Student: An oily phenylalanine sits in a loop of this target, an SRPBCC family protein from Lolliginicoccus, just beside the binder's first helix. These are the chains.

Target: MADTTYTVERTRTINAPAATVYAQIADLHAWRTWSPWENLDENLKREYSGPRMGAGARYAWSGNRKAGEGEMVITDAVEPTSITMSLAFTKPMKSTNELQFTIGEHGATSTVTWTMTGQQTLLTRATALFGGMNKILGKQFTQGLDRLAAVVETD

Starting minibinder: HLSEEEIIKLLAIAIASGDPDIARKIVKDIFKVLAKEQGLDPEKVRIGGHTYEELIDNVEFYITLFNL

Predicted complex (target, then binder):
Amino acid sequence: MADTTYTVERTRTINAPAATVYAQIADLHAWRTWSPWENLDENLKREYSGPRMGAGARYAWSGNRKAGEGEMVITDAVEPTSITMSLAFTKPMKSTNELQFTIGEHGATSTVTWTMTGQQTLLTRATALFGGMNKILGKQFTQGLDRLAAVVETD
Amino acid sequence: HLSEEEIIKLLAIAIASGDPDIARKIVKDIFKVLAKEQGLDPEKVRIGGHTYEELIDNVEFYITLFNL
Repeated sequence: MADTTYTVERTRTINAPAATVYAQIADLHAWRTWSPWENLDENLKREYSGPRMGAGARYAWSGNRKAGEGEMVITDAVEPTSITMSLAFTKPMKSTNELQFTIGEHGATSTVTWTMTGQQTLLTRATALFGGMNKILGKQFTQGLDRLAAVVETD
Repeated sequence: HLSEEEIIKLLAIAIASGDPDIARKIVKDIFKVLAKEQGLDPEKVRIGGHTYEELIDNVEFYITLFNL
């Protein structure tokens, strides 16, 4: 009866090859060009480690109260079709989330689906009064996918 | 007695306020009521396993998410 997790998913068609889209996601340095969360702290501390791209690539950040503190690690990647990541926060509170990107190529275009699974808490349950985490994070996912499209569709 | 459902609704109001000062007051009032009901010092009360400071930091994080 009780839902222990929540899922947020958004999909966008992008006028670019899957390999181009994949490279923009699998290189964690490149997230600065499209992430909906980039401008939360102008003094954000960033640390990159592991491989440049793909499984094992790691990004850690430490910021103000808005940006929090945490890390992303690519846990699995199949070029150019899928990227799975862990997203873990240590501030404001500890949480562990899973991110998945899947990319399907259809001629000259790609369909990108961004999925996140997280654990229900009192606060995520509170968001149900506003349409839930799917509505809140989904708007941000749409903004991010729009920016990703803008970046990769530019010659 | 303050139920889990009432706590969730109050937390939703705190997040929806968009104002950290209002949110802090709402969370403080929740802890105060629970402390009285349980016969505890407020610093010993936990909501979802969290202290007052942890919960207010979380509420403010969600206010930020709503405003993006």

Tutor: That is the target's Phe130. Every structure and binding effect here is a computed estimate that only experiments could confirm.

Student: The first candidate changes the binder's glycine 48 to valine and tyrosine 62 to tryptophan. Gly48 grazes the target's Leu122, while Tyr62, in helix 3, rests against Leu123, Thr124, Thr127 and Met133. Would the pair bind any differently from the start?

Tutor: Yes, far more weakly, by prediction. Val48 reaches Leu122, but Trp62 loses Thr127, and contacts slip at both ends of the binder. The larger ring may fit poorly, or the loop may need glycine's flexibility.

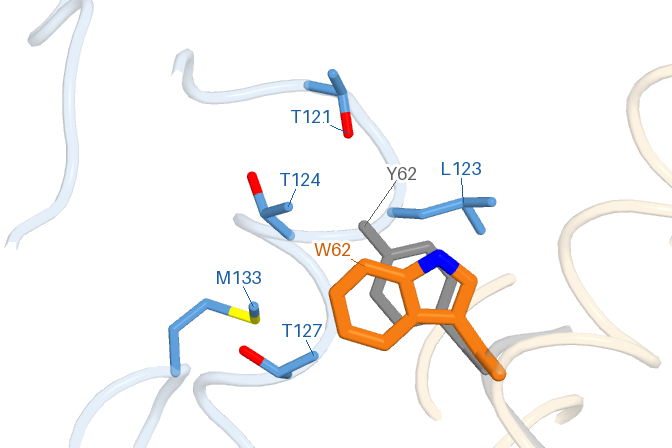
Tyrosine 62 to tryptophan near the target's Leu123, Thr124, Thr127 and Met133, with the old side chain gray, the new orange and target residues blue. Dashes in these pictures mark polar contacts in a single prediction; the text goes by what most predictions agree on, which may be fewer bonds.

Student: Is tyrosine 62 to arginine, among those same neighbors, likely to strengthen binding?

Tutor: No, it probably weakens it greatly. Arg62 keeps only Leu123. A flexible, charged chain seems a poor substitute for tyrosine's ring on this uncharged patch.

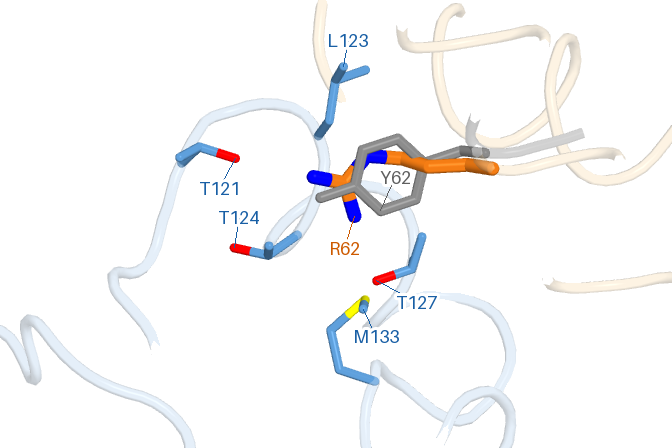
Tyrosine 62 to arginine beside the target's Leu123, Thr124, Thr127 and Met133.

Student: The binder's Phe66 lies against the target's Phe130 and Ile136. Would you expect phenylalanine 66 to aspartate to help engagement?

Tutor: Yes, it is predicted to help, and this becomes the current lead. Asp66 gives up Phe130, keeps Ile136 and forms a salt bridge with the target's Lys135. With a positive charge nearby, an acid may suit this spot better than a ring.

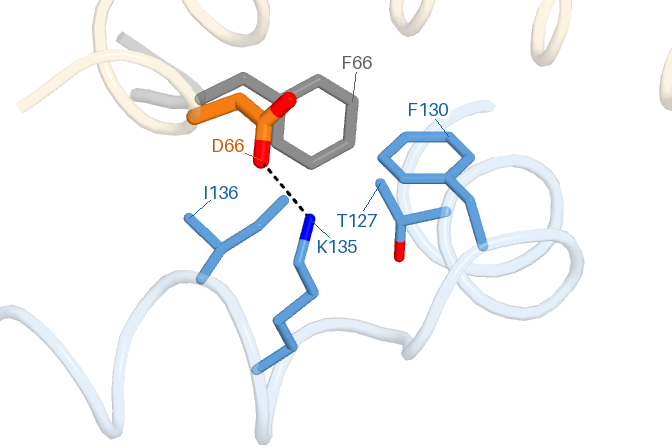
Phenylalanine 66 to aspartate near the target's Phe130, Lys135 and Ile136.

Student: In helix 1, the binder's Glu4 touches Leu122 and pairs with Arg125. Would glutamate 4 to lysine bind any differently from the current lead?

Tutor: No, essentially no differently in the prediction, so the lead stays. Lys4 loses the salt bridge and only brushes Leu122. That charge pair apparently adds little, perhaps because water competes for it.

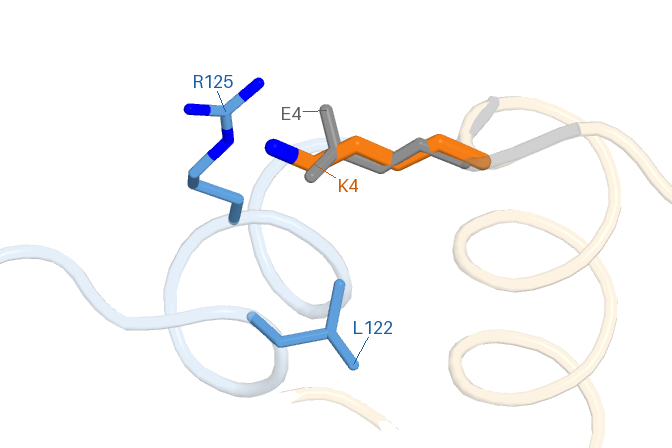
Glutamate 4 to lysine beside the target's Leu122 and Arg125.

Student: The binder's Ala12 nestles against Ala126, Leu129 and Phe130, and its Asn58 against Pro92, Met93 and Leu123. Are alanine 12 to serine and asparagine 58 to tryptophan together likely to strengthen binding?

Tutor: No, they probably weaken it sharply. Ser12 hydrogen-bonds to the backbone of Ala126 but loses Phe130. Trp58 keeps the old partners, while the binder's Phe61 loses Lys66 and its Tyr62 loses Thr124. Polarity in an oily spot or bulk that displaces neighbors could be responsible.

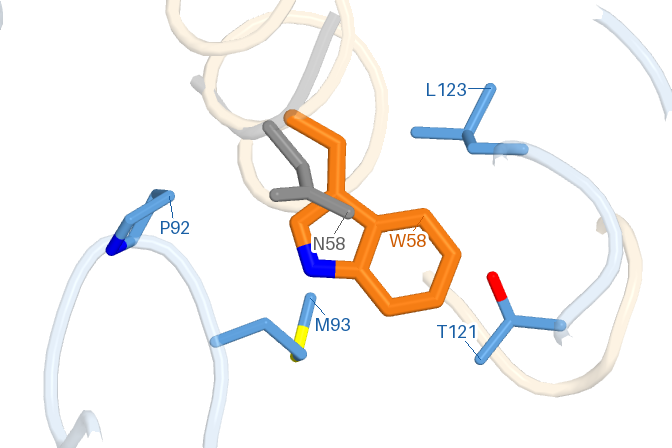
Asparagine 58 to tryptophan among the target's Pro92, Met93, Thr121 and Leu123.

Student: Glu54, in the binder's helix 3, only skims Met93. Would you expect glutamate 54 to methionine to help?

Tutor: No, it is expected to hinder engagement badly, and the complex has no reliable modelled arrangement. So faint an original contact doesn't explain the result.

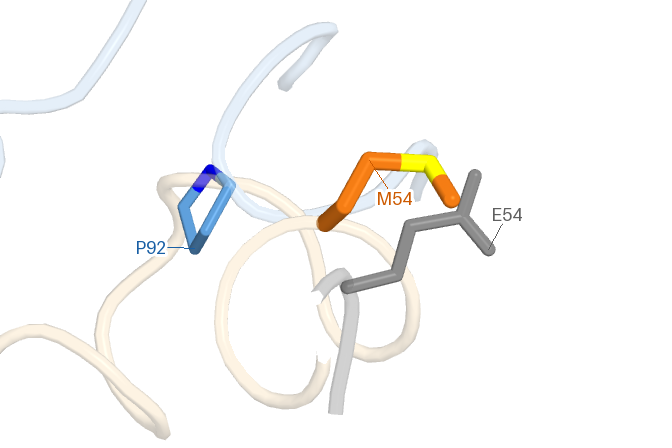
Glutamate 54 to methionine near the target's Pro92, with the variant overlaid on the earlier design's pose.

Student: The binder's Lys9 leans on Leu129, and Ala12 meets Ala126, Leu129 and Phe130. Would lysine 9 to isoleucine with alanine 12 to phenylalanine change binding?

Tutor: Yes, predicted binding is much weaker. Ile9 hardly reaches Leu129, and Phe12 finds no new partners. A ring may be too large where alanine sits so close, though either substitution could be costly.

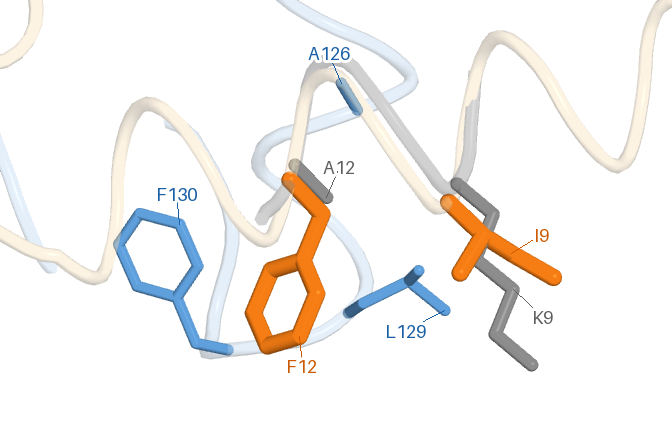
Alanine 12 to phenylalanine and lysine 9 to isoleucine against the target's Ala126, Leu129 and Phe130.

Student: What about lysine 9 to leucine, again beside Leu129, with valine 59 to leucine, where the binder touches Leu123? Is that pair predicted to strengthen binding?

Tutor: No, it is predicted to weaken it greatly. Both leucines keep the original partners, so the contacts offer no explanation, and neither can be singled out.

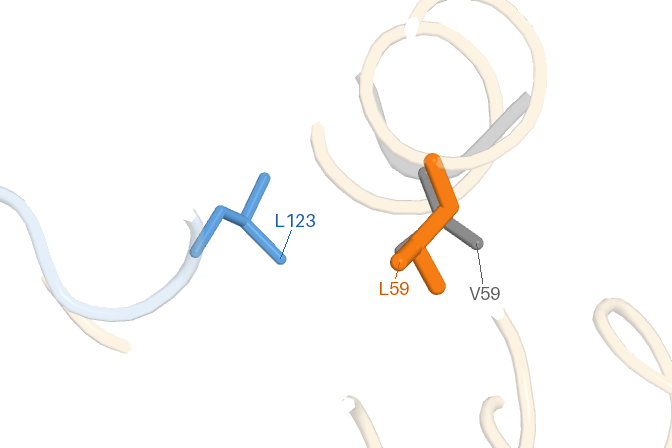
Valine 59 to leucine beside the target's Leu123.

Student: The binder's His50 touches Met93 from a loop, and Tyr62 meets Leu123, Thr124 and Met133 in the current lead. Would you expect histidine 50 to arginine plus tyrosine 62 to arginine to help?

Tutor: No, the prediction is a large loss, with no dependable placement of the binder. Arg62 fares badly alone in the starting design, so it may be enough to explain this. The effect of Arg50 stays unknown.

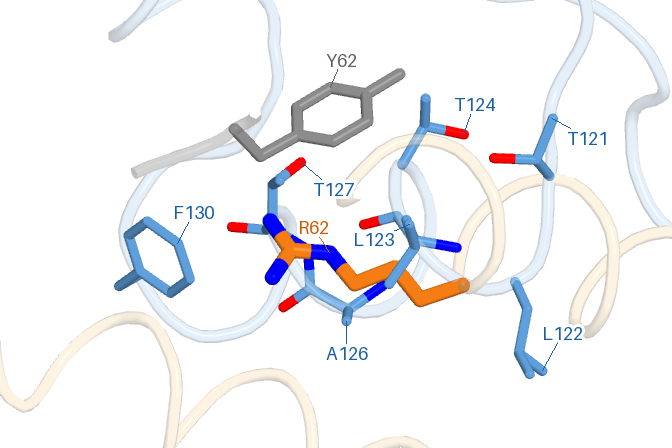
Tyrosine 62 to arginine near the target's Leu123, Thr124 and Thr127, with the variant overlaid on the earlier design's pose.

Student: Would asparagine 58 to tryptophan alone, beside Pro92, Met93 and Leu123, bind any differently from the current lead?

Tutor: Yes, more weakly, as computed. Trp58 keeps Met93 and Leu123 but trades Pro92 for Thr121, suggesting an awkward fit for the big ring. The loss is smaller than with Ser12 present, so that serine probably carries its own cost.

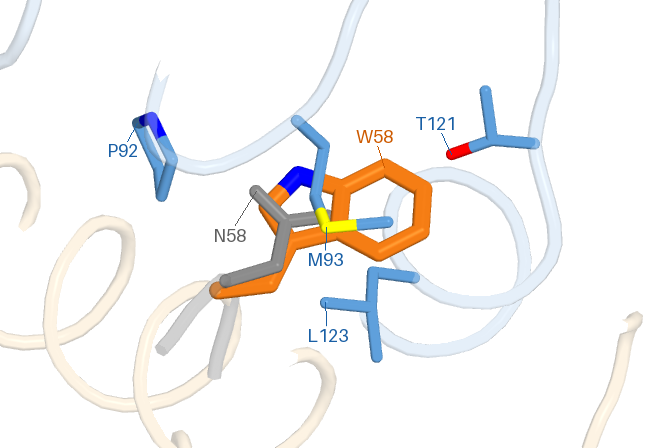
Asparagine 58 to tryptophan near the target's Pro92, Met93, Thr121 and Leu123.

Student: The binder's Ile7 has no lasting contact with the target. Is isoleucine 7 to asparagine likely to strengthen binding?

Tutor: No, it probably weakens it. Asn7 makes no lasting contact either, but the binder's Val59 loses Leu123. Isoleucine may help hold the binder's own helices in position.

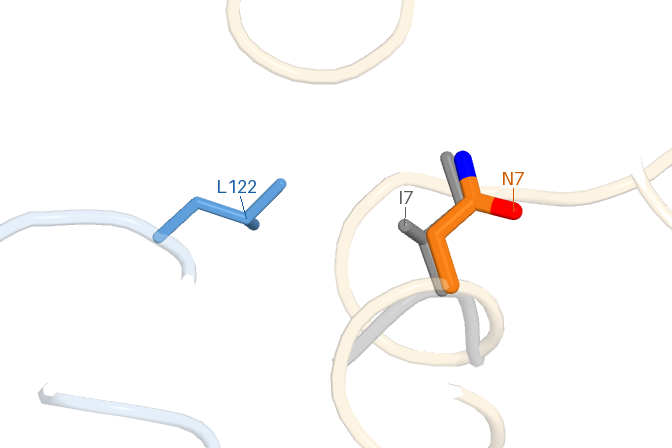
Isoleucine 7 to asparagine, shown with the target's Leu122.

Student: The binder's Ile15 touches Phe130. Its terminal Leu68 meets Leu40 and Gln140, with a backbone hydrogen bond to Lys139. Would you expect isoleucine 15 to methionine and leucine 68 to valine to help?

Tutor: No, they are predicted to hinder engagement. Met15 adds Leu123, Ala126 and Thr127, but Val68 retains only Gln140, and Val59 loses Leu123. The shortened terminal side chain may cost more than methionine gains, though their effects can't be separated.

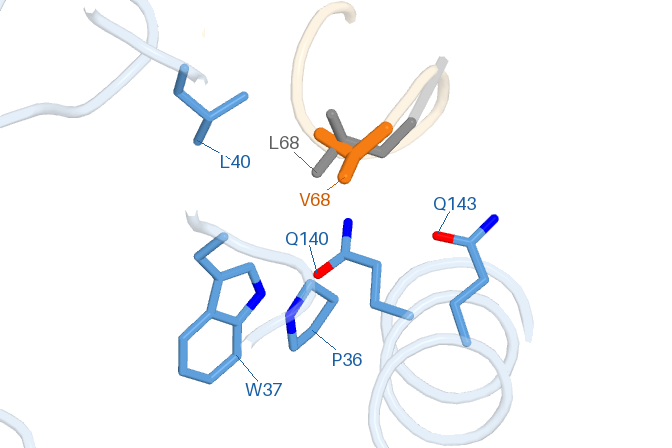
Leucine 68 to valine near the target's Trp37, Leu40 and Gln140.

Student: The binder's Leu65 makes a backbone hydrogen bond to Gln140. Would leucine 65 to serine bind any differently?

Tutor: Yes, far more weakly in the model. Ser65 scarcely meets Gln140, while the binder's Tyr62 loses Thr124 and its Asp66 loses Ile136. Serine has the same backbone atoms, so leucine's bulk or its preference for helices probably keeps this stretch seated.

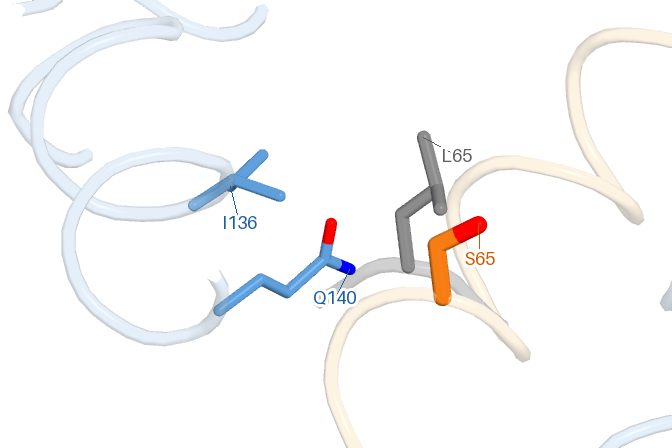
Leucine 65 to serine beside the target's Ile136 and Gln140.

Student: The binder's Ala16 rests on Phe130. Is alanine 16 to glycine likely to strengthen binding?

Tutor: No, it probably weakens it. Gly16 makes only glancing contact with the ring. Removing the methyl group takes away nonpolar surface and may loosen the helix.

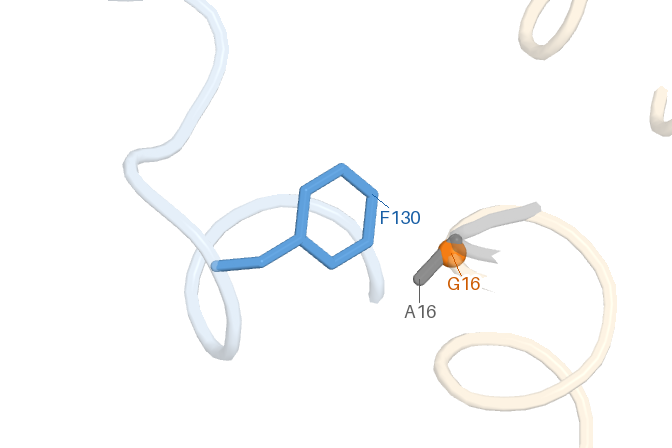
Alanine 16 to glycine beside the target's Phe130.

Student: Would you expect alanine 16 to isoleucine, facing that same ring, to help?

Tutor: Yes, it is expected to help, and it joins Asp66 in the current lead. Ile16 lies against Phe130, and the binder's Tyr62 regains Thr127. Glycine, alanine and isoleucine improve in that order, suggesting that covering more of the ring pays.

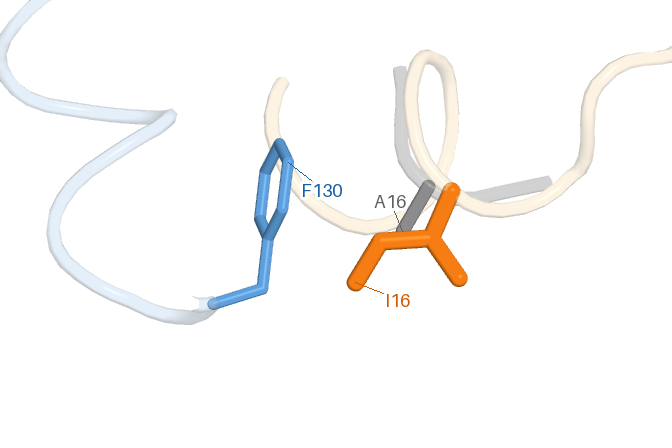
Alanine 16 to isoleucine beside the target's Phe130.

Student: The binder's Phe61 sits against the target's Lys66, Phe89 and Pro92. Would phenylalanine 61 to tyrosine bind any differently from the current lead?

Tutor: Yes, more weakly, by prediction. Tyr61 loses Phe89, and neighboring Tyr62 loses Thr124. The added hydroxyl may be hard to accommodate in this largely nonpolar recess.

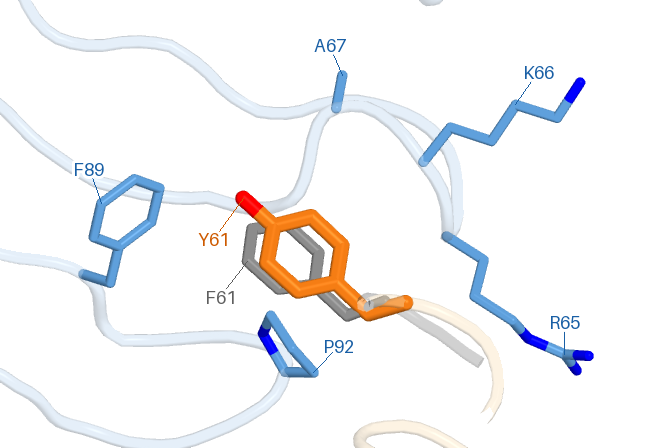
Phenylalanine 61 to tyrosine among the target's Lys66, Phe89 and Pro92.

Student: In the current lead, the binder's Tyr52 has no consistent target contact, and Asn58 touches only Met93. Are tyrosine 52 to methionine and asparagine 58 to glutamine likely to strengthen binding?

Tutor: Yes, likely, and both are carried forward. Met52 has no consistent contact either, but Gln58 spans Pro92, Met93 and Leu123. The binder's Tyr62 gains Met93 and loses Thr127, while His50 leaves Met93. Glutamine may supply reach without tryptophan's bulk, although Met52 could contribute from within the binder.

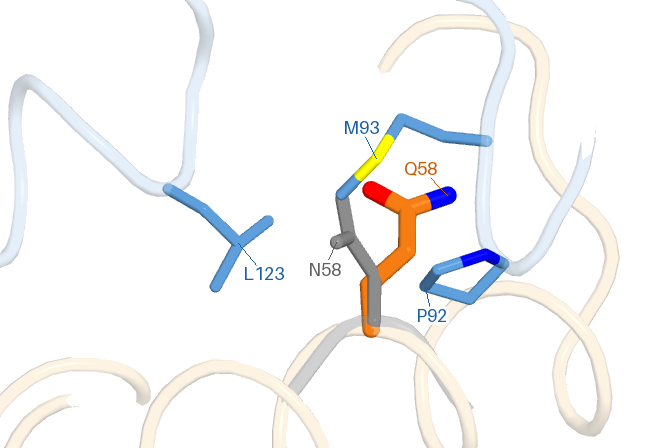
Asparagine 58 to glutamine among the target's Pro92, Met93 and Leu123.

Student: The binder's Ala12 still meets Ala126, Leu129 and Phe130, and Phe61 meets Phe89 and Pro92. Would you expect alanine 12 to isoleucine with phenylalanine 61 to leucine to help?

Tutor: No, they are predicted to hinder engagement severely, leaving no trustworthy bound arrangement. Crowding at position 12 or losing the ring at 61 are both plausible causes.

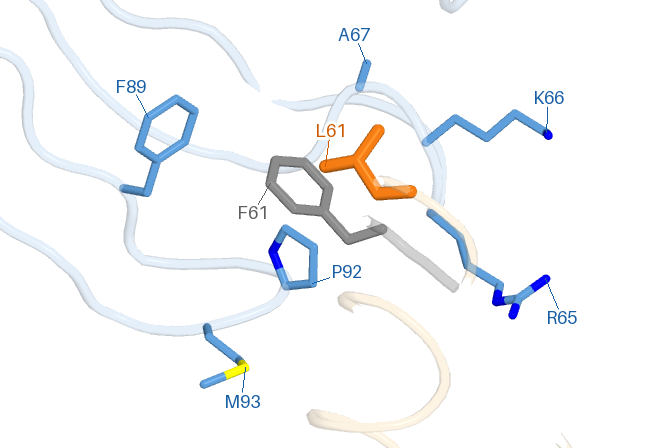
Phenylalanine 61 to leucine near the target's Phe89, Pro92 and Met93, with the variant overlaid on the earlier design's pose.

Student: Which design comes out best overall?

Tutor: The one carrying Ile16, Met52, Gln58 and Asp66. It is predicted to bind far better than the start, with a confidently modelled interface.

Final design: HLSEEEIIKLLAIAIISGDPDIARKIVKDIFKVLAKEQGLDPEKVRIGGHTMEELIDQVEFYITLDNL

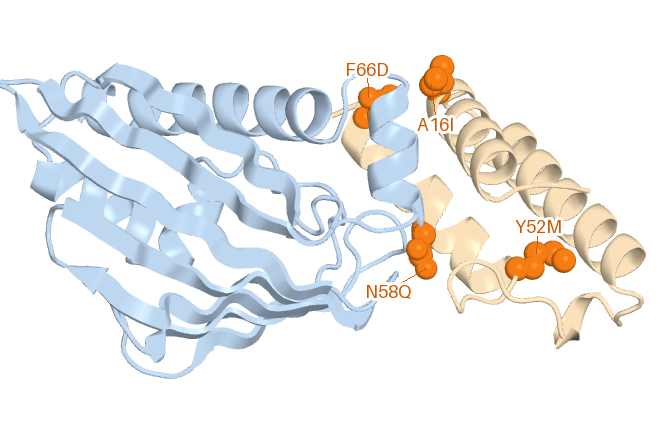
The final complex, with the target pale blue, the binder pale orange and side chains that differ from the start as orange spheres.

Student: So what does this target want from a binder?

Tutor: The predictions favor a closely fitted, largely nonpolar face built from helices 1 and 3. In helix 1, the binder's Ile8, Ala12, Ile15 and Ile16 cover the target's stretch from Leu122 to Phe130. Position 16 rewards a larger nonpolar side chain, while position 12 seems safest as alanine, though its replacements all come paired with other substitutions.

In helix 3, they favor phenylalanine at 61 against the target's Phe89 and Pro92, tyrosine at 62 against Leu123, Thr124 and Met133, and leucine at 65 near Gln140. Slender glutamine suits 58, at least alongside Met52. Aspartate suits 66, although its salt bridge to Lys135 is not evident in the final model. The binder's Asp57 and Glu60 pair with the target's Arg65, and Leu68 reaches Leu40.

The predictions argue against tryptophan at 58, a hydroxyl on the ring at 61, arginine at 62, serine at 65 and glycine at 16. They also advise caution with the binder's Ile7 and Glu54, which hardly meet the target yet appear costly to replace.